# Substitutions in a nanobody against a glyoxalase

The target is a glyoxalase from Bacillales.

Target sequence: MELKHINLTVDNIGETREFLQTYFDFTLKTEAGKNPEVLLGKDGFILTLMQGKDVSYPKTFHIGFPQKSKEDVDNIHTSLKVAGYKVPDPKVTPHGYTFYIKAPGNFMIEVLAFI

Starting nanobody, numbered sequentially along the chain: QVQLVESGGGLVQPGGSLRLSCAASGFEFKHKAMNWVRQPPGKGLEWVSGINPPKGRKTYADSVEGRFTIIRDNDKKMVYLQMTSLKTEDTAVYYCAKDIRFIGASLYIGGRKVSEGQGTQVTVSS

In silico complex, binder last:
């Protein structure tokens, strides 16, 4: 049994979709402007974005994107930083090299490399 | 489809000013971070400035901070680079880009290859 689908409710589907397409390699499967929009990740993971209003998440809620290396984590971090997103510097922890970013849909994303 | 058309380059003396323009079409401009990159003679691409959507933070390379200003106009689908106090080191072809990613030491510009792009030439020379 594999976890292959998550729905995230956001108040700005288009902005959140464009962000995920640009930095996290999602492909839009539905037409733009649908509710929900359906995005495909690598290996066929299905993310749906559903329209909500005044959406917030618990402070510790996040989705993770493990990377193969510290260099790959740094590449994504630099790409987001130069684009003007607020991204804390990656930190080395006992379980990995990681940073967090708040997506336009108000959920947190963790980008990490296991070391 | 996606089109980014740069203009406003030219020949200018050191200390001079120029304003570059980029007209965008074929995508949801207000949802995209926009960037300026440049290619100096005989060198690779160099990131210059960025601005996130919709009217977000502006970022600058250390070499241009304090001299250049990035501006976006979502209604007109335009991004500008106001350049002042120009130096000979600013001589380059300047490109507007929406999908910048760093992969290793390489800068990737979405929808556009540097060798195939037009850009706008800025020449700072005495």
């Amino acid at each position: 049994m594999e976890l292959k689908h998550i729905n995230l409710t956001v108040d700005n589907i288009g902005e959140t979709r464009e962000f995920l397409q640009t930095y996290f390699d999602f492909t839009l499967k539905t037409e733009a402007g649908k509710n929900p929009e359906v995005l495909l990740g690598k290996d066929g993971f299905i993310l749906t974005l559903m329209q909500g209003k005044d959406v917030s998440y618990p402070k510790t809620f996040h989705i993770g994107f493990p990377q193969k290396s510290k260099e790959d984590v740094d590449n994504i971090h630099t790409s987001l930083k130069v684009a003007g997103y607020k991204v804390p510097d990656p930190k080395v922890t006992p379980h990995g090299y990681t940073f967090y970013i708040k997506a336009p849909g108000n959920f947190m994303i963790e980008v990490l490399a296991f070391i | 489809q996606v089109q980014l058309v740069e203009s406003g380059g030219g020949l200018v003396q050191p200390g001079g000013s120029l304003r570059l323009s980029c007209a965008a079409s074929g995508f949801e401009f207000k949802h995209k971070a926009m960037n300026w990159v440049r290619q100096p003679p005989g060198k690779g691409l160099e990131w210059v400035s960025g601005i996130n959507p919709p009217k977000g933070r502006k970022t600058y390379a250390d070499s241009v901070e304090g001299r250049f200003t990035i501006i976006r106009d979502n209604d007109k689908k335009m991004v500008y680079l106001q350049m002042t106090s120009l130096k000979t080191e600013d001589t380059a072809v300047y490109y507007c880009a929406k999908d910048i990613r760093f992969i290793g030491a390489s800068l990737y510009i979405g929808g556009r290859k540097v060798s195939e792009g037009q850009g706008t030439q800025v020449t700072v020379s005495s």

Every structure and change in binding reported here is predicted, not measured.

## Around the target's E15 and G84

True or false: does H31Y strengthen the nanobody's predicted binding?

True, predicted binding improves. Histidine rests against the target's helical residues G14, E15 and E18, and tyrosine keeps the same partners. Elsewhere, binder R101 gains a hydrogen bond to the backbone of target T22. Glycine leaves an open patch on a helix, which the larger ring may cover better. This variant becomes the parent, the design on which the next step builds.

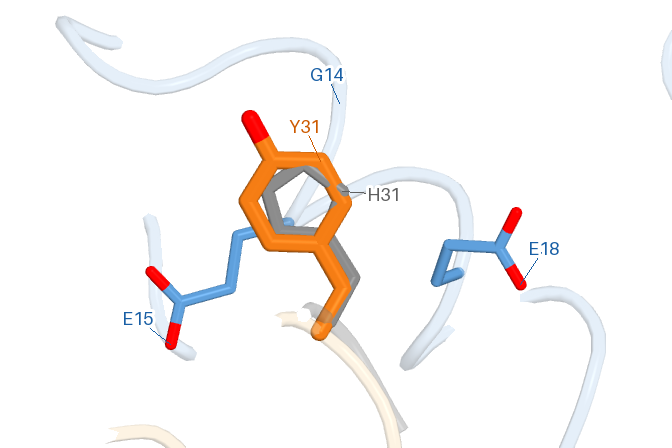
H31Y is shown with the old side chain in gray, the new one in orange, and target G14, E15 and E18 in blue. Here and below, any dashes link polar atoms that lie close in one sampled model; the text goes by what most predictions agree on, which may be fewer bonds.

Would the P54S variant be preferred over the parent for engaging the target?

Yes, it is predicted to bind better. Proline only grazes target E15, whereas serine hydrogen-bonds to it through both backbone and side chain. Serine has the backbone NH and hydroxyl that proline lacks, a likely advantage beside a glutamate. Nearby, binder N52 trades a hydrogen bond to the backbone of target G84 for one to that of A83. P54S is kept.

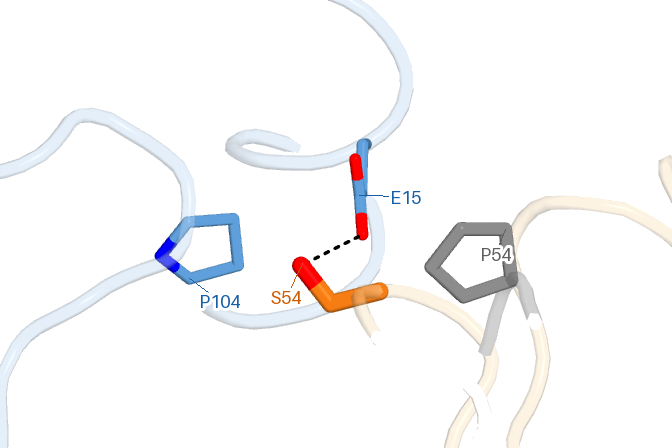
P54S is shown with target E15 and P104.

Can you say whether K55S raises predicted binding?

It does. Lysine has no steady contact with the target, and serine merely brushes target G84, so the contacts do little to explain the gain. A short side chain may simply fit more easily beside this loop. K55S joins the parent.

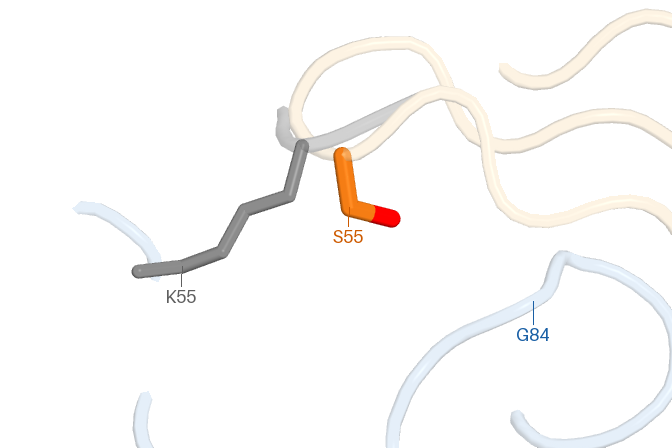
K55S is shown beside target G84.

## From the target's N75 to Y85

How is binding affected by A105G?

Positively, according to the prediction. Alanine makes no lasting contact, while glycine lightly touches target E71 and N75. Binder R101 now also rests against target Y23, and binder F102 against target N75. Glycine's small size and backbone freedom may let the binder's loop settle closer. A105G is carried forward.

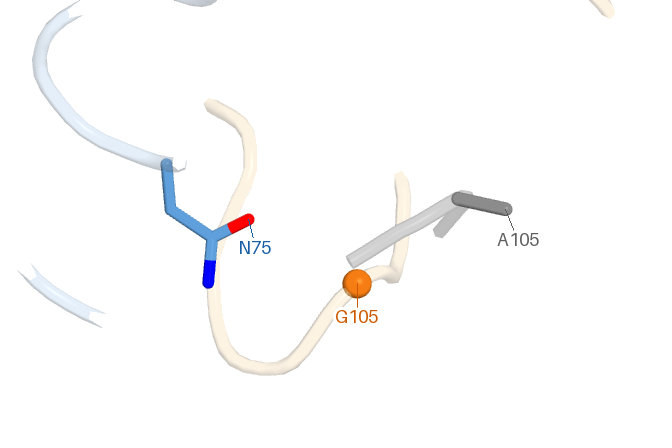
A105G is shown beside target N75.

Could I51V give the binder a tighter hold on the target?

No, the modelled hold stays similar. Isoleucine and valine both just skim target A83, so isoleucine's extra carbon appears to matter little. The parent keeps I51.

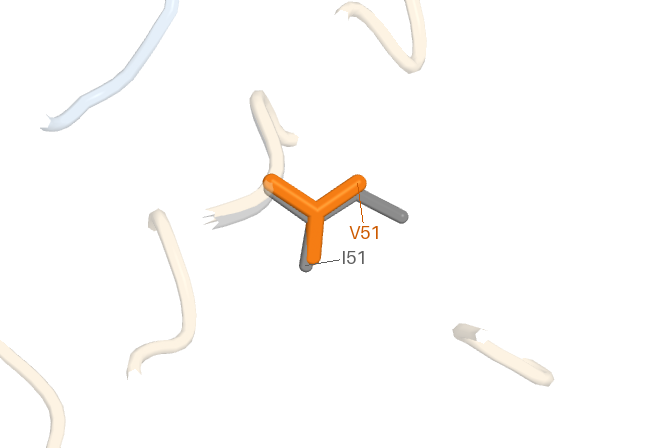
I51V is shown with no target residue near enough to draw.

True or false: does I100Y strengthen binding?

False; predicted binding gets far weaker. Isoleucine lightly touches target Y23, S79 and V82. Tyrosine presses against V82, and binder R101 gains contact with target S79, but binder F102 loses its packing with target V82 and binder D99 its hydrogen bond to target T22. The ring may be crowding its neighbours out of place. I100 stays.

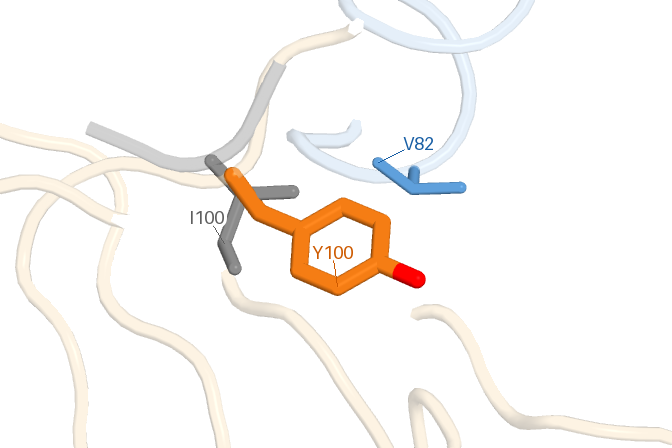
I100Y is shown beside target V82.

Would the N52V variant be preferred over the parent?

No, the parent is expected to bind better. Both residues lie against target G84 and Y85, but valine's side chain cannot replace asparagine's hydrogen bond to the backbone of target A83. Binder positions 51 and 52 bond to that backbone through their own instead, while binder A33, T59 and F102 lose packing with target A83, V82 and N75, respectively. The amide probably helps seat the surrounding interface, and N52 is retained.

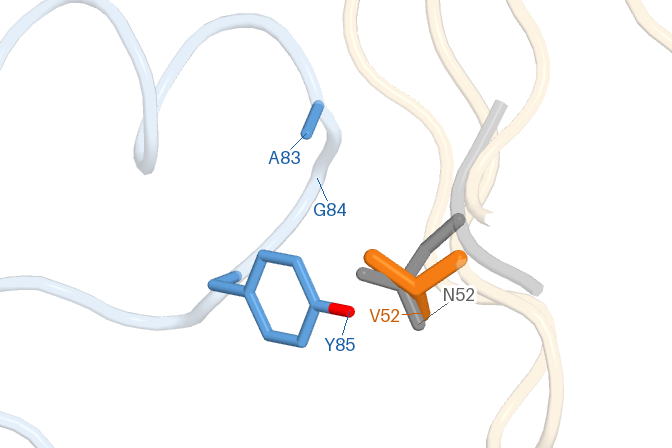
N52V is shown with target A83, G84 and Y85.

## The helix face at the target's G14

Can you say whether Y31R raises binding?

It doesn't; it lowers predicted binding. Arginine keeps tyrosine's contact with target G14 and E18, loses that with E15, and brings a positive charge near target R17. The salt bridge from binder E28 to R17 disappears, as does the hydrogen bond from binder K32 to target T22. Despite the nearby glutamates, repulsion and the missing ring plausibly make arginine a poor match. Y31 stays.

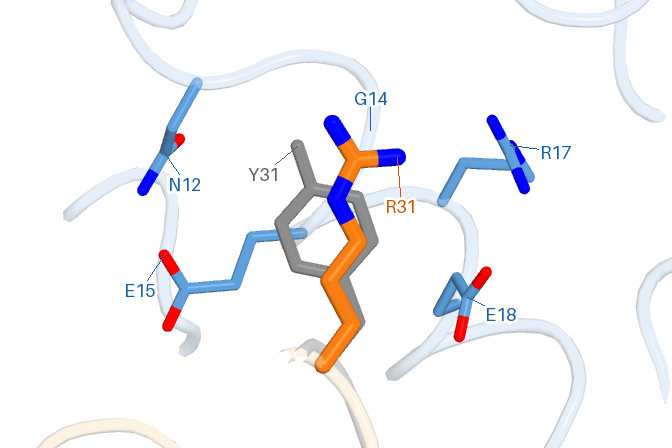
Y31R is shown with target N12, G14, E15, R17 and E18.

How is predicted binding affected by Y31F?

It isn't, really. Phenylalanine covers target G14, E15 and E18 as tyrosine does, although binder S54 loses a hydrogen bond to E15. Taken with histidine and arginine, this suggests that the six-membered ring matters more than the hydroxyl. The parent is unchanged.

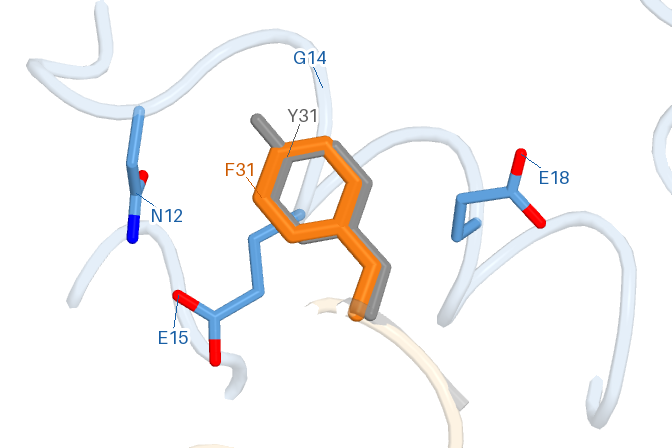
Y31F is shown with target N12, G14, E15 and E18.

## Along the helix carrying the target's S79 and V82

Could G105L give the binder a tighter hold?

No, the predicted hold is looser. Leucine gives up glycine's light touch on target E71 and N75 and finds no steady partner. Binder Y31 gains a hydrogen bond to target N12, but binder R101 loses its packing with target Y23. Binder E28 loses its salt bridge to target R17, along with its proximity to the like-charged E18. Since glycine outperforms both alanine and leucine, this position seems to need flexibility or minimal bulk. G105 remains.

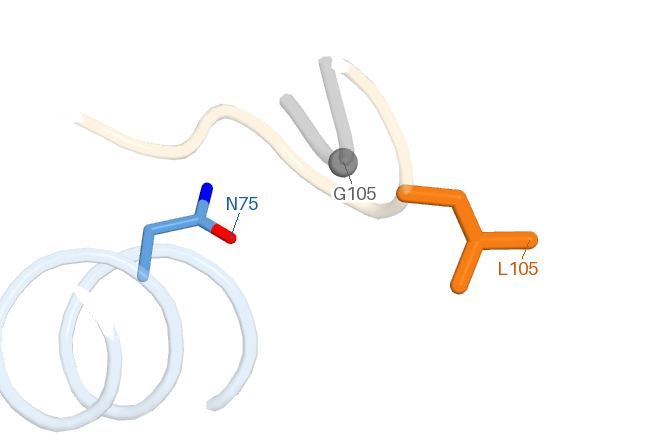
G105L is shown beside target N75.

True or false: does I100A strengthen binding?

False; computed binding gets weaker. Alanine still grazes target Y23 and S79 but no longer reaches V82. Although isoleucine's contacts are light, it may fill space that a methyl group leaves empty. The substitution is dropped.

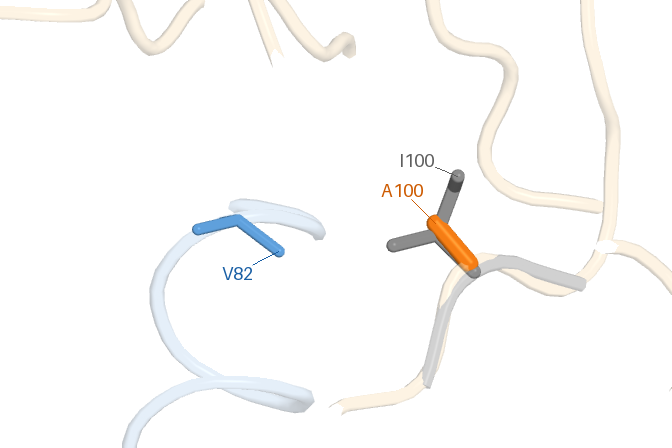
I100A is shown beside target V82.

Would the I100W variant be preferred over the parent?

No, the parent is predicted to bind far better. Tryptophan also brushes target Y23 and S79 and loses isoleucine's touch on V82, too small a change to explain so large a fall. With alanine worse and both aromatics far worse, the likely reading is a confined space where excess bulk costs more than a gap. I100 stays.

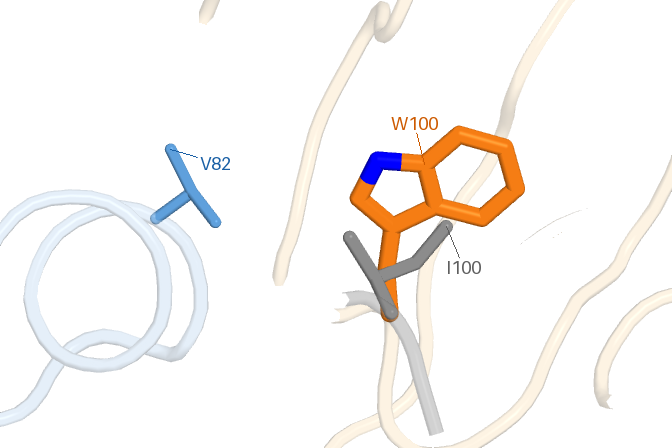
I100W is shown beside target V82.

Can you say whether G50R raises binding?

It doesn't; predicted binding drops sharply. Glycine sits just within reach of target V82. Arginine hydrogen-bonds to the backbone of target A83 and lies against Y85, but the whole binder shifts. Binder Y31, K32 and W47 gain packing with target A32, E18 and A83, respectively, while Y31 leaves target E15 and binder E28 loses its salt bridge to target R17. The original pose probably has no room for arginine, and the new contacts do not appear to compensate. G50 is retained.

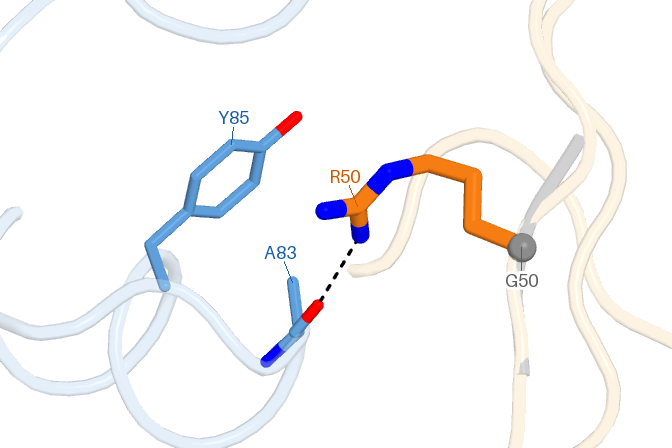
G50R is shown with target A83 and Y85, the old binder laid onto the new pose.

How is binding affected by F102T?

Very negatively, in the prediction. Phenylalanine lies across target N75, T78 and V82, on successive helical turns. Threonine keeps the backbone hydrogen bond to target S79 and adds a bond to the backbone of N75, but the ring's packing is gone, as is that of binder R101 with target Y23. A polar bond seems a poor exchange for broad nonpolar coverage. F102 stays.

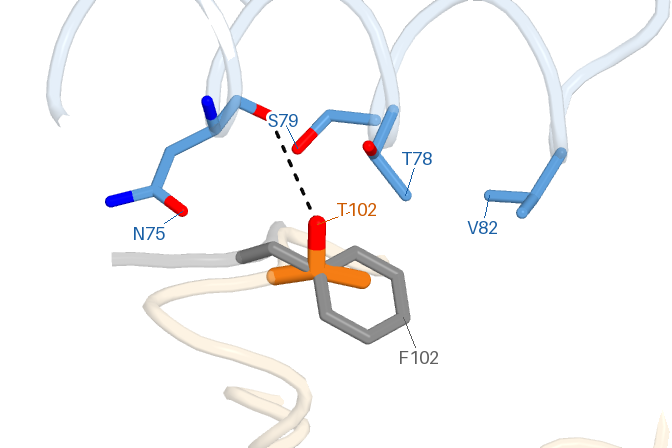
F102T is shown with target N75, T78, S79 and V82.

## Around the target's T22 and D25

Could R101Y give the binder a tighter hold?

No, the modelled hold loosens. Arginine forms a salt bridge with target D25, hydrogen-bonds to the backbone of T22 and rests against Y23. Tyrosine only skims target S79. Binder D99 also loses its bond to target T22, and binder F102 its packing with target N75. This site appears to suit arginine's charge and reach, and R101 is kept.

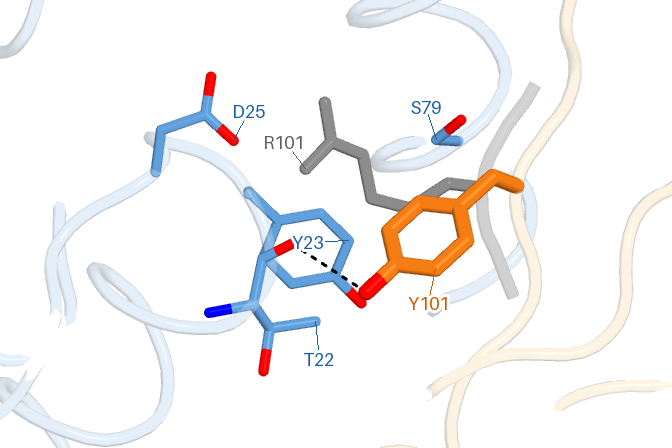
R101Y is shown with target T22, Y23, D25 and S79.

True or false: does D99Y strengthen binding?

False; predicted binding gets weaker. Aspartate both touches and hydrogen-bonds to target T22, while tyrosine keeps only the packing. Binder I100 settles against target V82, apparently too little to offset the lost bond. The parent keeps D99.

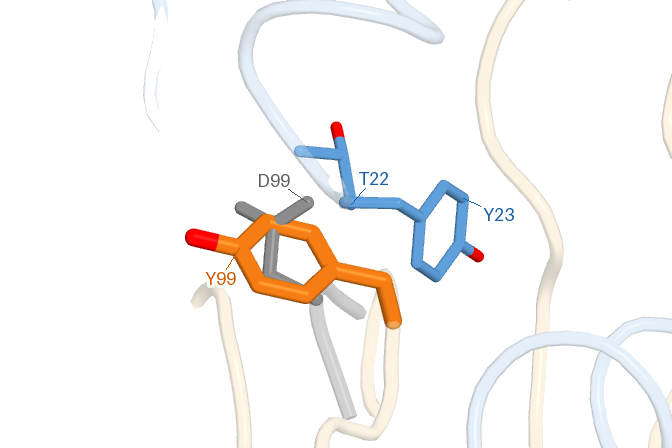
D99Y is shown with target T22 and Y23.

## The whole interface

The best design in the series carries H31Y+P54S+K55S+A105G. It is predicted to bind far better than the start, with a confidently modelled interface.

Its sequence: QVQLVESGGGLVQPGGSLRLSCAASGFEFKYKAMNWVRQPPGKGLEWVSGINPSSGRKTYADSVEGRFTIIRDNDKKMVYLQMTSLKTEDTAVYYCAKDIRFIGGSLYIGGRKVSEGQGTQVTVSS

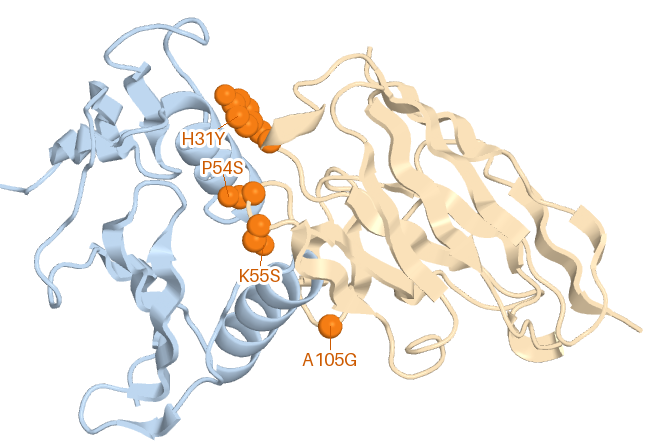
The final complex is shown with the target in pale blue, the binder in pale orange, and side chains that differ from the start as orange spheres.

Along the target's G14 to D25 stretch, the predictions favor tyrosine or phenylalanine at binder position 31, a hydrogen-bond donor such as serine at 54, aspartate at 99 and arginine at 101. Binder E28 and K32, which are not varied here, add salt bridges to target R17 and E18.

Along the target's N75 to Y85 stretch, they favor phenylalanine at binder position 102, a medium-sized aliphatic residue at 100 and asparagine at 52. Small residues do best nearby, with glycine at 50 and 105 and serine at 55, while 51 accepts isoleucine or valine.

The predictions argue against bulky side chains at binder positions 50, 100 and 105, against trimming I100 or F102, and against a positive charge at 31, beside target R17. They also disfavor giving up the polar side-chain contacts of binder N52, D99 and R101.